The target is bS6, a protein of the small ribosomal subunit in bacteria; the sequence below may be one domain of it.

Target sequence: MTKRRKKLKNYEVLTVFKASLDADEIDKNLSKIEENVNKFEGKIVKVEKIGRKKLAYDIQKFSDGYFVNQIVALPAEKVKEFRRMLKLNDNILRIMLLDITEKAAV

The binder is an antibody Fv, with a heavy and a light variable domain. Its residues are numbered sequentially along each chain, not by an antibody scheme.

Starting heavy and light sequences: VH: EVQLQQSGAELVRAGSSVKMSCKASGYTFTDYHMNWVKQRPGQGLEWIGYIIPDNGDTKYNEKFKGKTTLTVDKSSSTAYMQLRSLTSEDSAVYFCARSFSRILRGALGYWGQGTTLTVSS VL: DISMTQGTSSLSARLGDRVTISCRASQDIRNRLNWYQQKPDGTVSLLIYYADSLLSGVPSRFSGSGSGTDYSLTISTLEQEDIATYFCQQDYSGPLTFGGGTKLEIK

Predicted starting complex, target first:
């Protein structure tokens, strides 16, 4: 079976998790994100746990969040669906997603 | 999509060695740990260890240290397990199993079909 | 080493029954508990990770629960294809260890 060549773009994804989650719960959520990225025929390139930080203003009654930055390679046509899945995750307070294909090519 | 194809059944003499294989497909071989698990009838499942295909580093269950050697061939996406000094207690089905996640590595997400080893005296 | 105990080695139930399989760890494993299904043909599949997270593609009749040392796998409505042996496994501390398994049969 000849595989269709997928053009992957690199995205920087900053995810702010509820501060009530412990380290293992963060890892559970990151593993679920990884499962979904693989289903979209993408790849997790890098994971950086930044850690607990204060929010500029409260979100859902949280004054702190747990920040994780990831580099994710995805087909461009799957990014909207990926973002929607992240927004449906009750443990995520905020998502920032940026196309960094030119920068990540380094 | 993820598939782990293990080598065929082995019948070997006590005191000899055996090397079995696990060919991976459907994912980037070097991204995930490869685990090995032993199953004897009536004794359940025992974790043998894992290998990190990217660099060849291994972690063994102390019970299997000295008995087993885990290796990989990155060019063929194949993991290997060698068992030495075989006894009847080594007769079992052996599975390779890829970690589910690069993060929660201890959940074994994808399993090969198993290789049956029979050790004759 | 953390020992994992499945108190029932064999369980019989009827189609449509609610089935619960128990697993106990020798110490607190902080929900680092996974469930596997081994079909009669020997095929092994991960069902649940981190105590209660269902793998994509696993039927929703399966669920996991528990905390600390006590964990359970539940099948809400038993189906024919659920004939299997079920294993719990902890990944809190090395070495990874499995329960003895619970063989599920249909009456």
């Amino acid at each position: 079976m000849t595989k269709r060549r997928k053009k992957l773009k690199n995205y920087e994804v900053l995810t702010v998790f509820k501060a009530s989650l412990d380290a293992d719960e963060i890892d559970k959520n990151l593993s679920k994100i990884e499962e979904n990225v693989n289903k979209f025929e993408g790849k997790i390139v890098k994971v950086e746990k930044i850690g607990r930080k204060k929010l500029a203003y409260d979100i859902q009654k949280f004054s702190d969040g747990y920040f994780v930055n990831q580099i994710v390679a995805l087909p461009a046509e799957k990014v909207k669906e990926f973002r929607r899945m992240l927004k449906l995750n009750d443990n995520i307070l905020r998502i920032m997603l940026l196309d960094i294909t030119e920068k990540a090519a380094v | 999509e993820v598939q782990l194809q293990q080598s065929g059944a082995e019948l070997v003499r006590a005191g000899s060695s055996v090397k079995m294989s696990c060919k991976a497909s459907g994912y980037t071989f070097t991204d995930y740990h490869m685990n090995w698990v032993k199953q004897r009838p009536g004794q359940g499942l025992e974790w043998i260890g894992y290998i990190i295909p990217d660099n060849g580093d291994t972690k063994y269950n102390e019970k299997f240290k000295g008995k087993t050697t885990l290796t990989v061939d990155k060019s063929s996406s194949t993991a290997y397990m060698q068992l030495r000094s075989l006894t009847s207690e080594d007769s079992a089905v052996y599975f390779c199993a890829r970690s589910f996640s690069r993060i929660l590595r201890g959940a074994l997400g994808y399993w090969g079909q198993g290789t049956t080893l029979t050790v004759s005296s | 080493d953390i020992s994992m105990t499945q108190g029932t080695s064999s369980l019989s139930a009827r189609l449509g029954d609610r089935v619960t399989i128990s697993c106990r760890a020798s110490q607190d494993i902080r929900n680092r508990l996974n469930w596997y299904q081994q079909k009669p043909d020997g095929t092994v599949s991960l069902l649940i990770y981190y105590a209660d997270s269902l793998l994509s593609g696993v039927p929703s009749r399966f669920s996991g629960s528990g905390s600390g040392t006590d964990y359970s796998l539940t099948i809400s409505t038993l189906e024919q294809e659920d004939i299997a042996t079920y294993f719990c496994q902890q990944d809190y501390s090395g070495p990874l260890t499995f329960g003895g398994g619970t063989k599920l049969e249909i009456k």

The site is mostly helical and strongly charged. Target D22, D24, E25, D27, E34 and E35 supply negative charge, while K28, K32 and K39 supply positive charge. L30 offers a greasy spot, and S31, N36 and N38 are polar. Nearby strands add K43, I44, V47 and Q70. Every pose and every binding outcome here is computed, not measured, so read each effect as a prediction.

## Step 1: heavy S101D + heavy L104K + light R32L

With this triple substitution, the design is much less likely to bind, by the model. The running best stays the starting design.

Heavy S101 hydrogen-bonds to target S31 and E34, and heavy L104 packs against D27, K28 and S31. Light R32 forms a salt bridge with D24. The variant gets no reliable pose, so its new contacts are unknown. One likely problem is that S101D brings a negative charge up to E34, which is also negative. The trial can't say which substitution matters most.

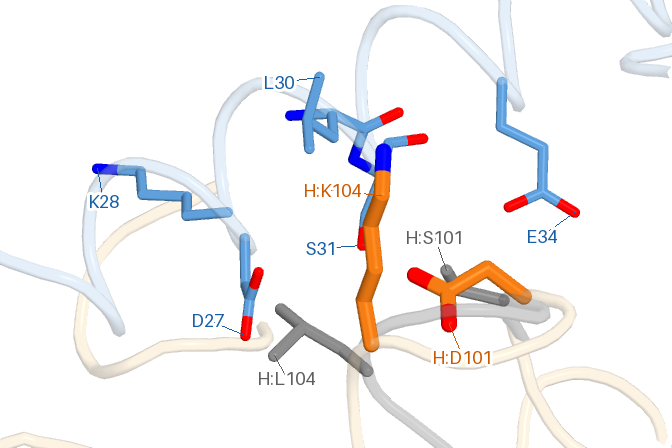
Old side chains in gray, new ones in orange and target residues in blue: heavy S101D and L104K near D27, K28, L30, S31 and E34, with the variant laid onto the earlier pose. Only one of the repeated predictions is pictured each time, with dashes for its possible hydrogen bonds; some don't hold up in repeat predictions, and the text doesn't count them.

## Step 2: heavy D31W + heavy R102W + light R30G

The modelled interaction gets much weaker with these three together, and the running best is kept.

Heavy D31 pairs its negative charge with target K43. Heavy R102 packs on E34, hydrogen-bonds to it through its backbone, and reaches the backbone of I44 with its side chain. Light R30 forms salt bridges with D22 and D24. None of these can be traced in the variant, whose placement is uncertain. D31W probably hurts by removing the charge that K43 pairs with, though the three effects can't be separated.

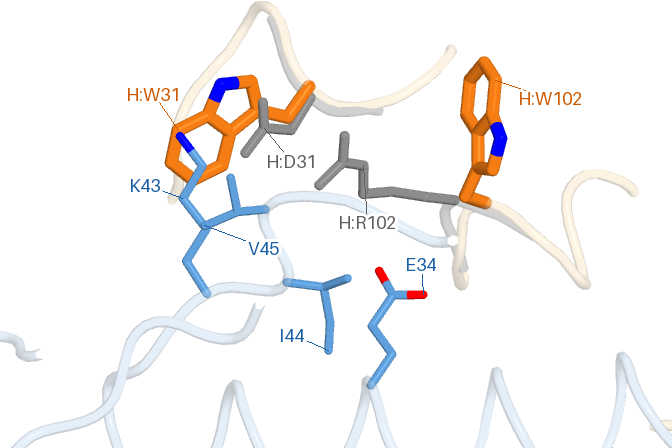
Heavy D31W and R102W near target E34, K43, I44 and V45, with the variant laid onto the earlier pose.

## Step 3: light R30Y

Light R30Y alone makes the design much less likely to bind, by the model. It is not carried forward.

In the running best, light R30 forms salt bridges with target D22 and D24. With tyrosine there, the model can't settle on a pose. A stiff aromatic ring may simply suit this acidic spot poorly.

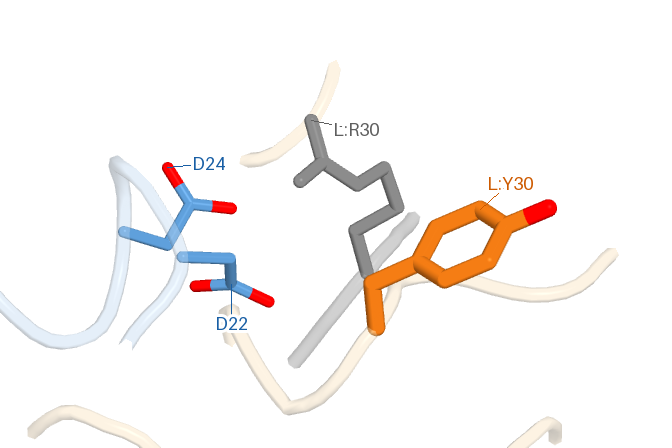
Light R30Y beside target D22 and D24.

## Step 4: heavy R102P

This single substitution gives a much weaker modelled interaction, so heavy R102 stays.

R102 packs on target E34, makes a backbone hydrogen bond to it, and uses its side chain to hydrogen-bond to the backbone of I44. No dependable pose comes back for the proline variant. Proline's ring restricts the backbone, which may disturb a loop whose own backbone takes part in binding.

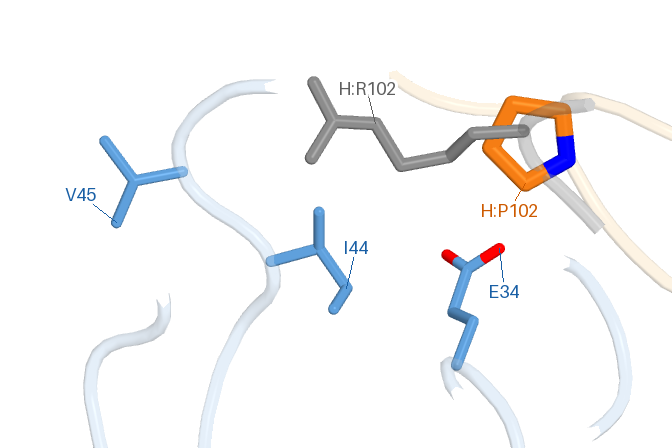
Heavy R102P near target E34, I44 and V45.

## Step 5: heavy F100R + heavy I103R + light D52Y

By the model, the design carrying this trio is far less likely to bind. The starting design remains the running best.

Heavy F100 packs on target E35, heavy I103 packs on D27 and L30, and light D52 forms a salt bridge with K28. The variant's interface can't be read with any confidence. D52Y gives up the negative charge that pairs with K28, a plausible part of the loss. The two new arginines may contribute as well, but nothing here isolates them.

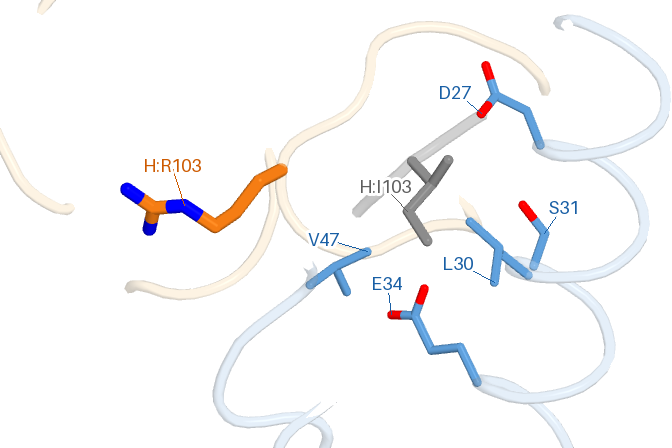
Heavy I103R near target D27, L30, S31, E34 and V47, with the variant laid onto the earlier pose.

## Step 6: light R30N

The modelled interaction gets stronger with light R30N, which becomes the new running best.

Light R30 had salt bridges with target D22 and D24; N30 has a hydrogen bond to D24 instead. Light L54 also loses its backbone hydrogen bond to K32. Asparagine is small and polar, so it can still suit an acidic neighbourhood. Even so, the listed contacts shrink rather than grow, and they don't explain the gain.

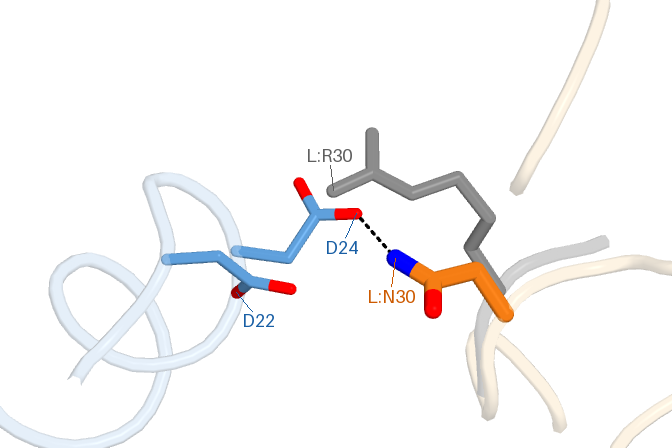
Light R30N beside target D22 and D24.

## Step 7: heavy T28G + heavy R102F + light R32W

These substitutions together leave the design much less likely to bind, by the model, and none is kept.

Heavy T28 only grazes target K43. Heavy R102 has its packing and backbone hydrogen bond at E34, plus a side-chain hydrogen bond to the backbone of I44. Light R32 packs on D24 and forms a salt bridge with it. The modelled complex loses its definition in the variant. Removing the positive charge of R32 from beside D24 is a likely cost, but the other two changes remain possible causes.

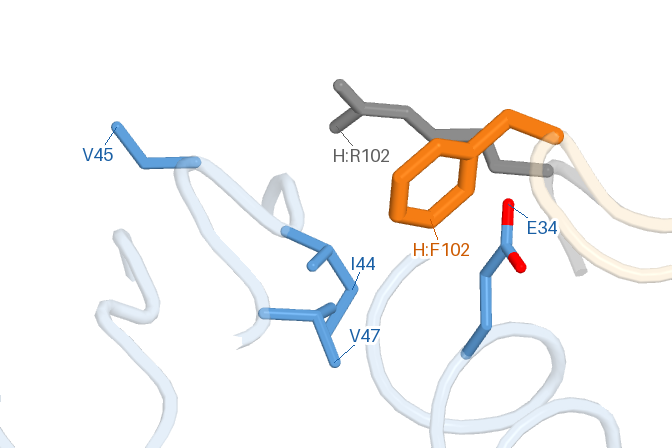
Heavy R102F near target E34, I44, V45 and V47, with the variant laid onto the earlier pose.

## Step 8: light S56M

Light S56M leaves the modelled interaction essentially unchanged. The running best keeps serine.

S56 makes a backbone hydrogen bond to target E35 and another hydrogen bond to K39. M56 keeps the backbone bond and packs on E35, N36 and K39, but the hydrogen bond to K39 goes. The longer side chain's added packing may roughly offset that lost polar contact.

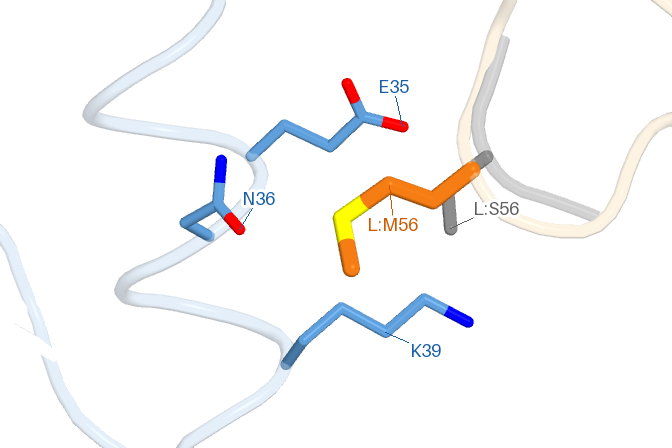
Light S56M near target E35, N36 and K39.

## Step 9: light L55G

On its own, this substitution makes binding much less likely, by the model. L55 is retained.

Light L55 makes only slight contact with target E35, so its direct contacts don't explain so large a drop. Glycine has no side chain and is unusually flexible, so it may loosen the loop. With glycine, the complex no longer has a trustworthy pose.

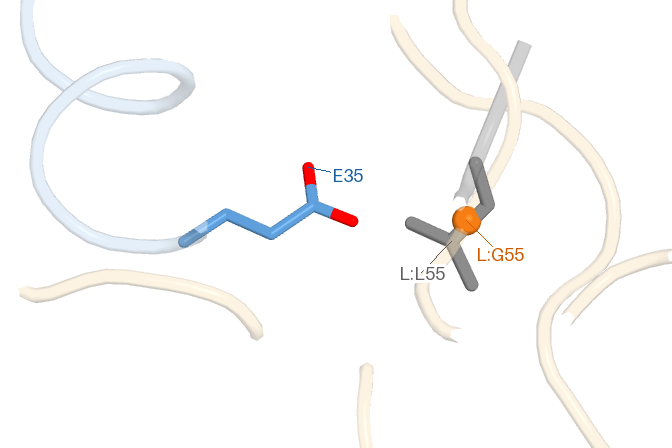
Light L55G near target E35.

## Step 10: heavy Y32H

Heavy Y32H produces a much weaker modelled interaction, and the tyrosine stays.

Y32 packs on target E34 and hydrogen-bonds to both E34 and N38. The model offers no firm placement for the histidine variant. Histidine is still aromatic, but it is smaller and lacks tyrosine's hydroxyl group, so it may not replace that mix of packing and polar contact.

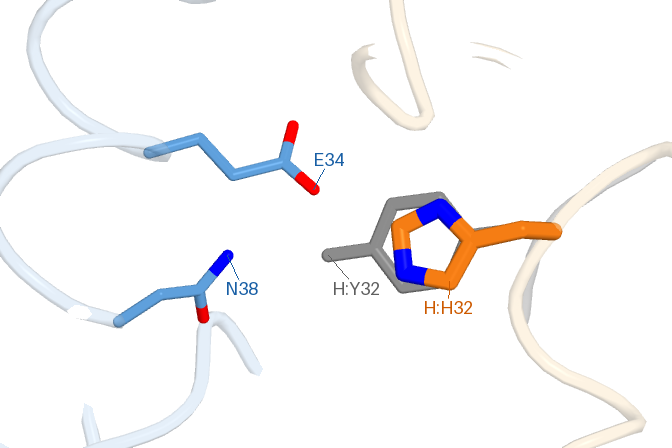
Heavy Y32H near target E34 and N38.

## Step 11: heavy I103Y

The design becomes more likely to bind, by the model, with heavy I103Y, and the substitution joins the running best.

I103 packs on target D27 and L30. Y103 keeps both and extends to V47 and K49, as might be expected of a larger, aromatic side chain. Elsewhere, heavy R102 gains a salt bridge with E34. There are losses too: the salt bridge from heavy D31 to K43, the hydrogen bond from heavy Y32 to N38, and the backbone hydrogen bond from heavy L104 to S31.

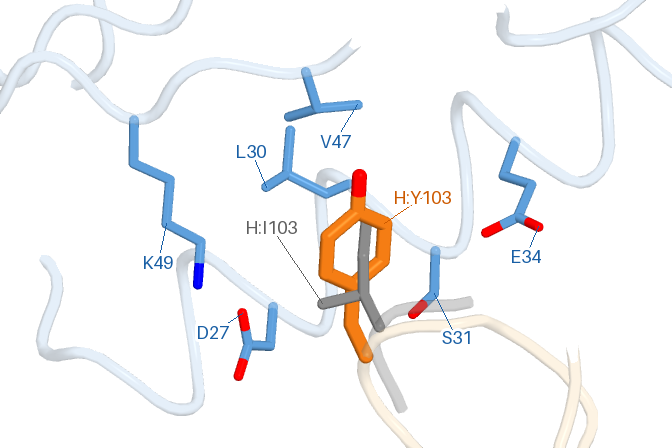
Heavy I103Y near target D27, L30, S31, E34, V47 and K49.

## Step 12: heavy R102K + light Y49H + light Y50K

This combination makes the modelled interaction much weaker. The running best, with heavy Y103 and light N30, stands.

Heavy R102 now packs on target E34 and I44, pairs with E34 through both charge and backbone, and hydrogen-bonds to the backbone of I44. Light Y49 lightly touches K28, K32 and E35, while light Y50 packs on D24, E25 and K28. No clear interface emerges for the variant. Y50K swaps a broad aromatic ring for a slim charged chain, which may cost packing, but the blame can't be assigned.

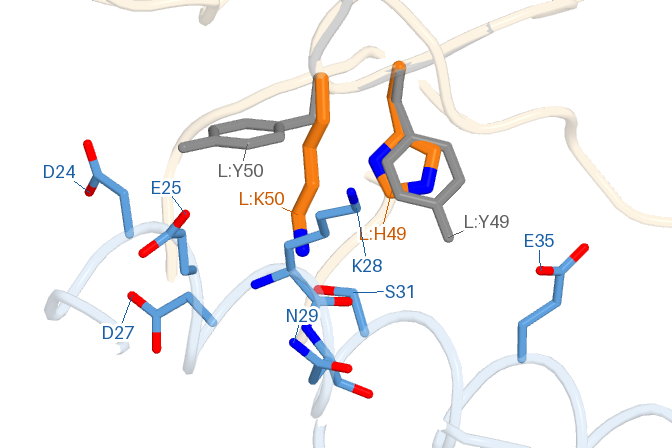
Light Y49H and Y50K near target D24, E25, D27, K28, N29, S31 and E35, with the variant laid onto the earlier pose.

## Step 13: heavy Y103V

Heavy Y103V weakens the modelled interaction, so the running best keeps tyrosine.

Y103 packs on target D27, L30, V47 and K49. V103 keeps D27 and picks up S31, but loses the rest. The salt bridge between heavy R102 and E34 disappears as well. Valine's smaller size probably limits what it can cover.

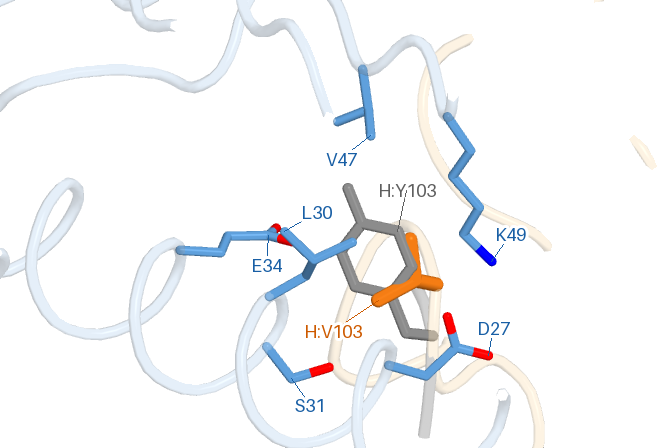
Heavy Y103V near target D27, L30, S31, E34, V47 and K49.

## Step 14: light S56H

By the model, the design is about as likely to bind with light S56H as without it. Serine remains in the running best.

Both residues make a backbone hydrogen bond to target E35 and pack on it. H56, being larger, also packs on K39, but that extra contact brings no clear predicted benefit.

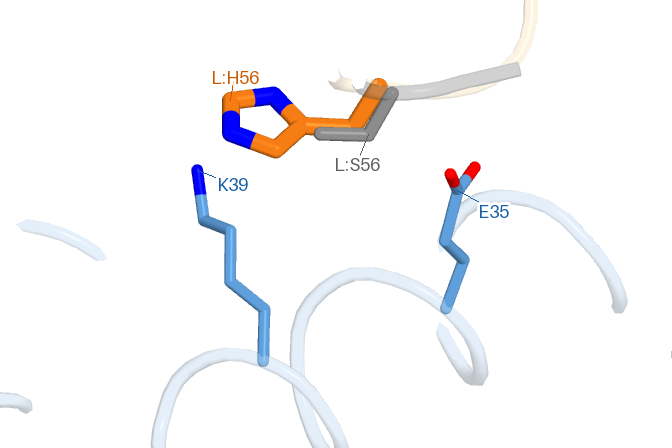
Light S56H near target E35 and K39.

## Step 15: heavy R102I + light N30R + light S56M

The three together make the modelled interaction much stronger, and all are carried forward.

Heavy I102 keeps the packing and backbone hydrogen bond at target E34, but loses arginine's salt bridge there and its contacts with I44. Light R30 forms a salt bridge with D22, where N30 made only faint contact. Light M56 keeps its backbone hydrogen bond to E35 and packs on E35, N36 and K39.

Elsewhere, heavy D31 regains its salt bridge with K43, heavy Y103 hydrogen-bonds to Q70, and light Y49 hydrogen-bonds to E35; heavy F100 loses its packing on S31. The restored charge pairing at D22 may help, but the gain belongs to the set. S56M alone was neutral in an earlier background, which doesn't settle its role here.

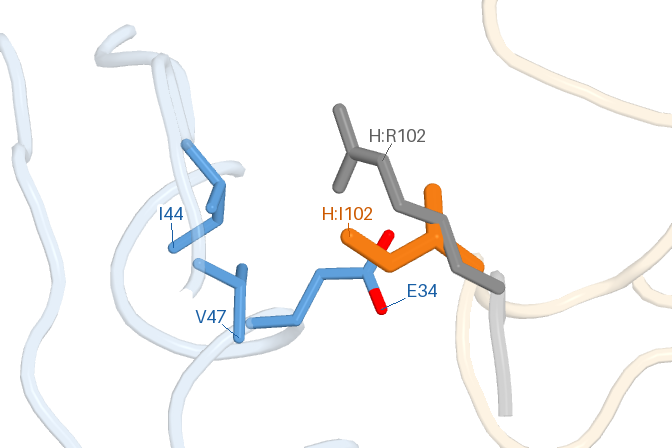
Heavy R102I near target E34, I44 and V47.

## Step 16: light L55A

Light L55A brings no real change in the modelled interaction, and leucine is kept.

Both L55 and A55 make only marginal contact with target E35. Alanine is smaller, but the side chain's size seems to matter little at such a light contact.

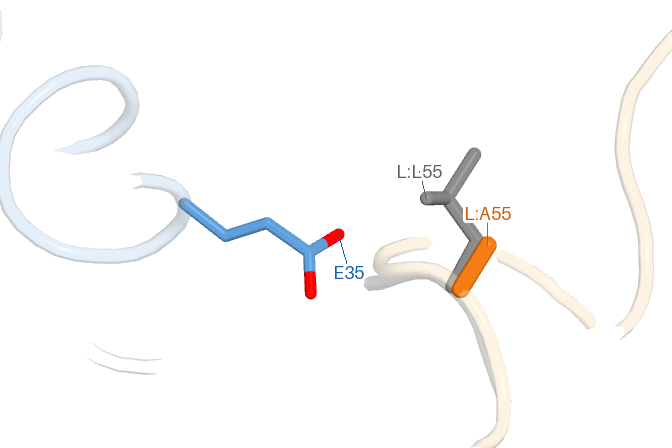
Light L55A near target E35.

## The final design

The overall best is the design from step 15. Relative to the start it carries heavy R102I + heavy I103Y + light S56M, with light R30 restored. By the model, it is much more likely to bind than the starting design.

Final heavy and light sequences: VH: EVQLQQSGAELVRAGSSVKMSCKASGYTFTDYHMNWVKQRPGQGLEWIGYIIPDNGDTKYNEKFKGKTTLTVDKSSSTAYMQLRSLTSEDSAVYFCARSFSIYLRGALGYWGQGTTLTVSS VL: DISMTQGTSSLSARLGDRVTISCRASQDIRNRLNWYQQKPDGTVSLLIYYADSLLMGVPSRFSGSGSGTDYSLTISTLEQEDIATYFCQQDYSGPLTFGGGTKLEIK

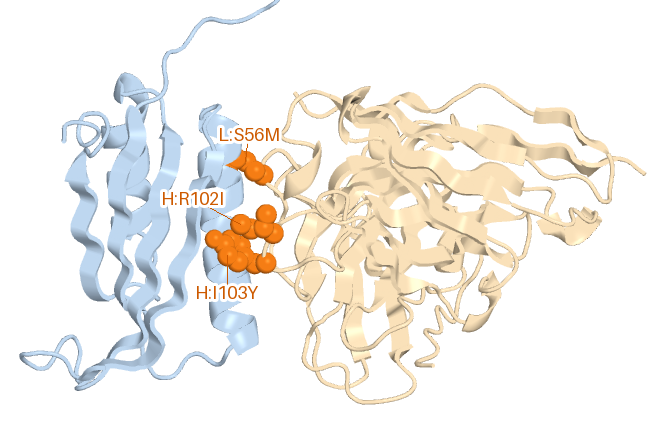
The whole final complex, with the target in pale blue, the binder in pale orange, and side chains that differ from the start as orange spheres.

## What this target wants from a binder

The predictions favor a heavy chain that covers the helix around D27 to E35 with aromatic and greasy side chains. Position 103 gives the clearest lesson: tyrosine beats both isoleucine and valine, reaching L30 and V47 and, in the final design, Q70. Arginine there appears only in a failed combination. Tyrosine at heavy 32 also looks important beside E34, since histidine alone fares far worse.

Heavy 102 should keep its backbone contact with E34. Isoleucine belongs to the best set, so arginine's charge is not essential, while proline alone is strongly disfavored. Tryptophan, phenylalanine and lysine failed only alongside other changes, so their own effects stay open.

Charge should be matched to the neighbouring target residue. In the final pose, heavy D31 faces K43, light D52 faces K28, and light R32 faces D24. Replacing any of these went badly, but always in company. Light 30 is subtler: asparagine beat arginine early on, yet arginine returned in the best set. Tyrosine is a poor choice there.

The light chain also needs a sound loop. Light Y50 lays an aromatic surface over D24, E25 and K28, and is worth keeping, although its replacement was never tested alone. At light 55, leucine and alanine do equally well and glycine is to be avoided. Light 56 is forgiving: serine, histidine and methionine all keep the backbone hydrogen bond to E35, and neither replacement helped by itself.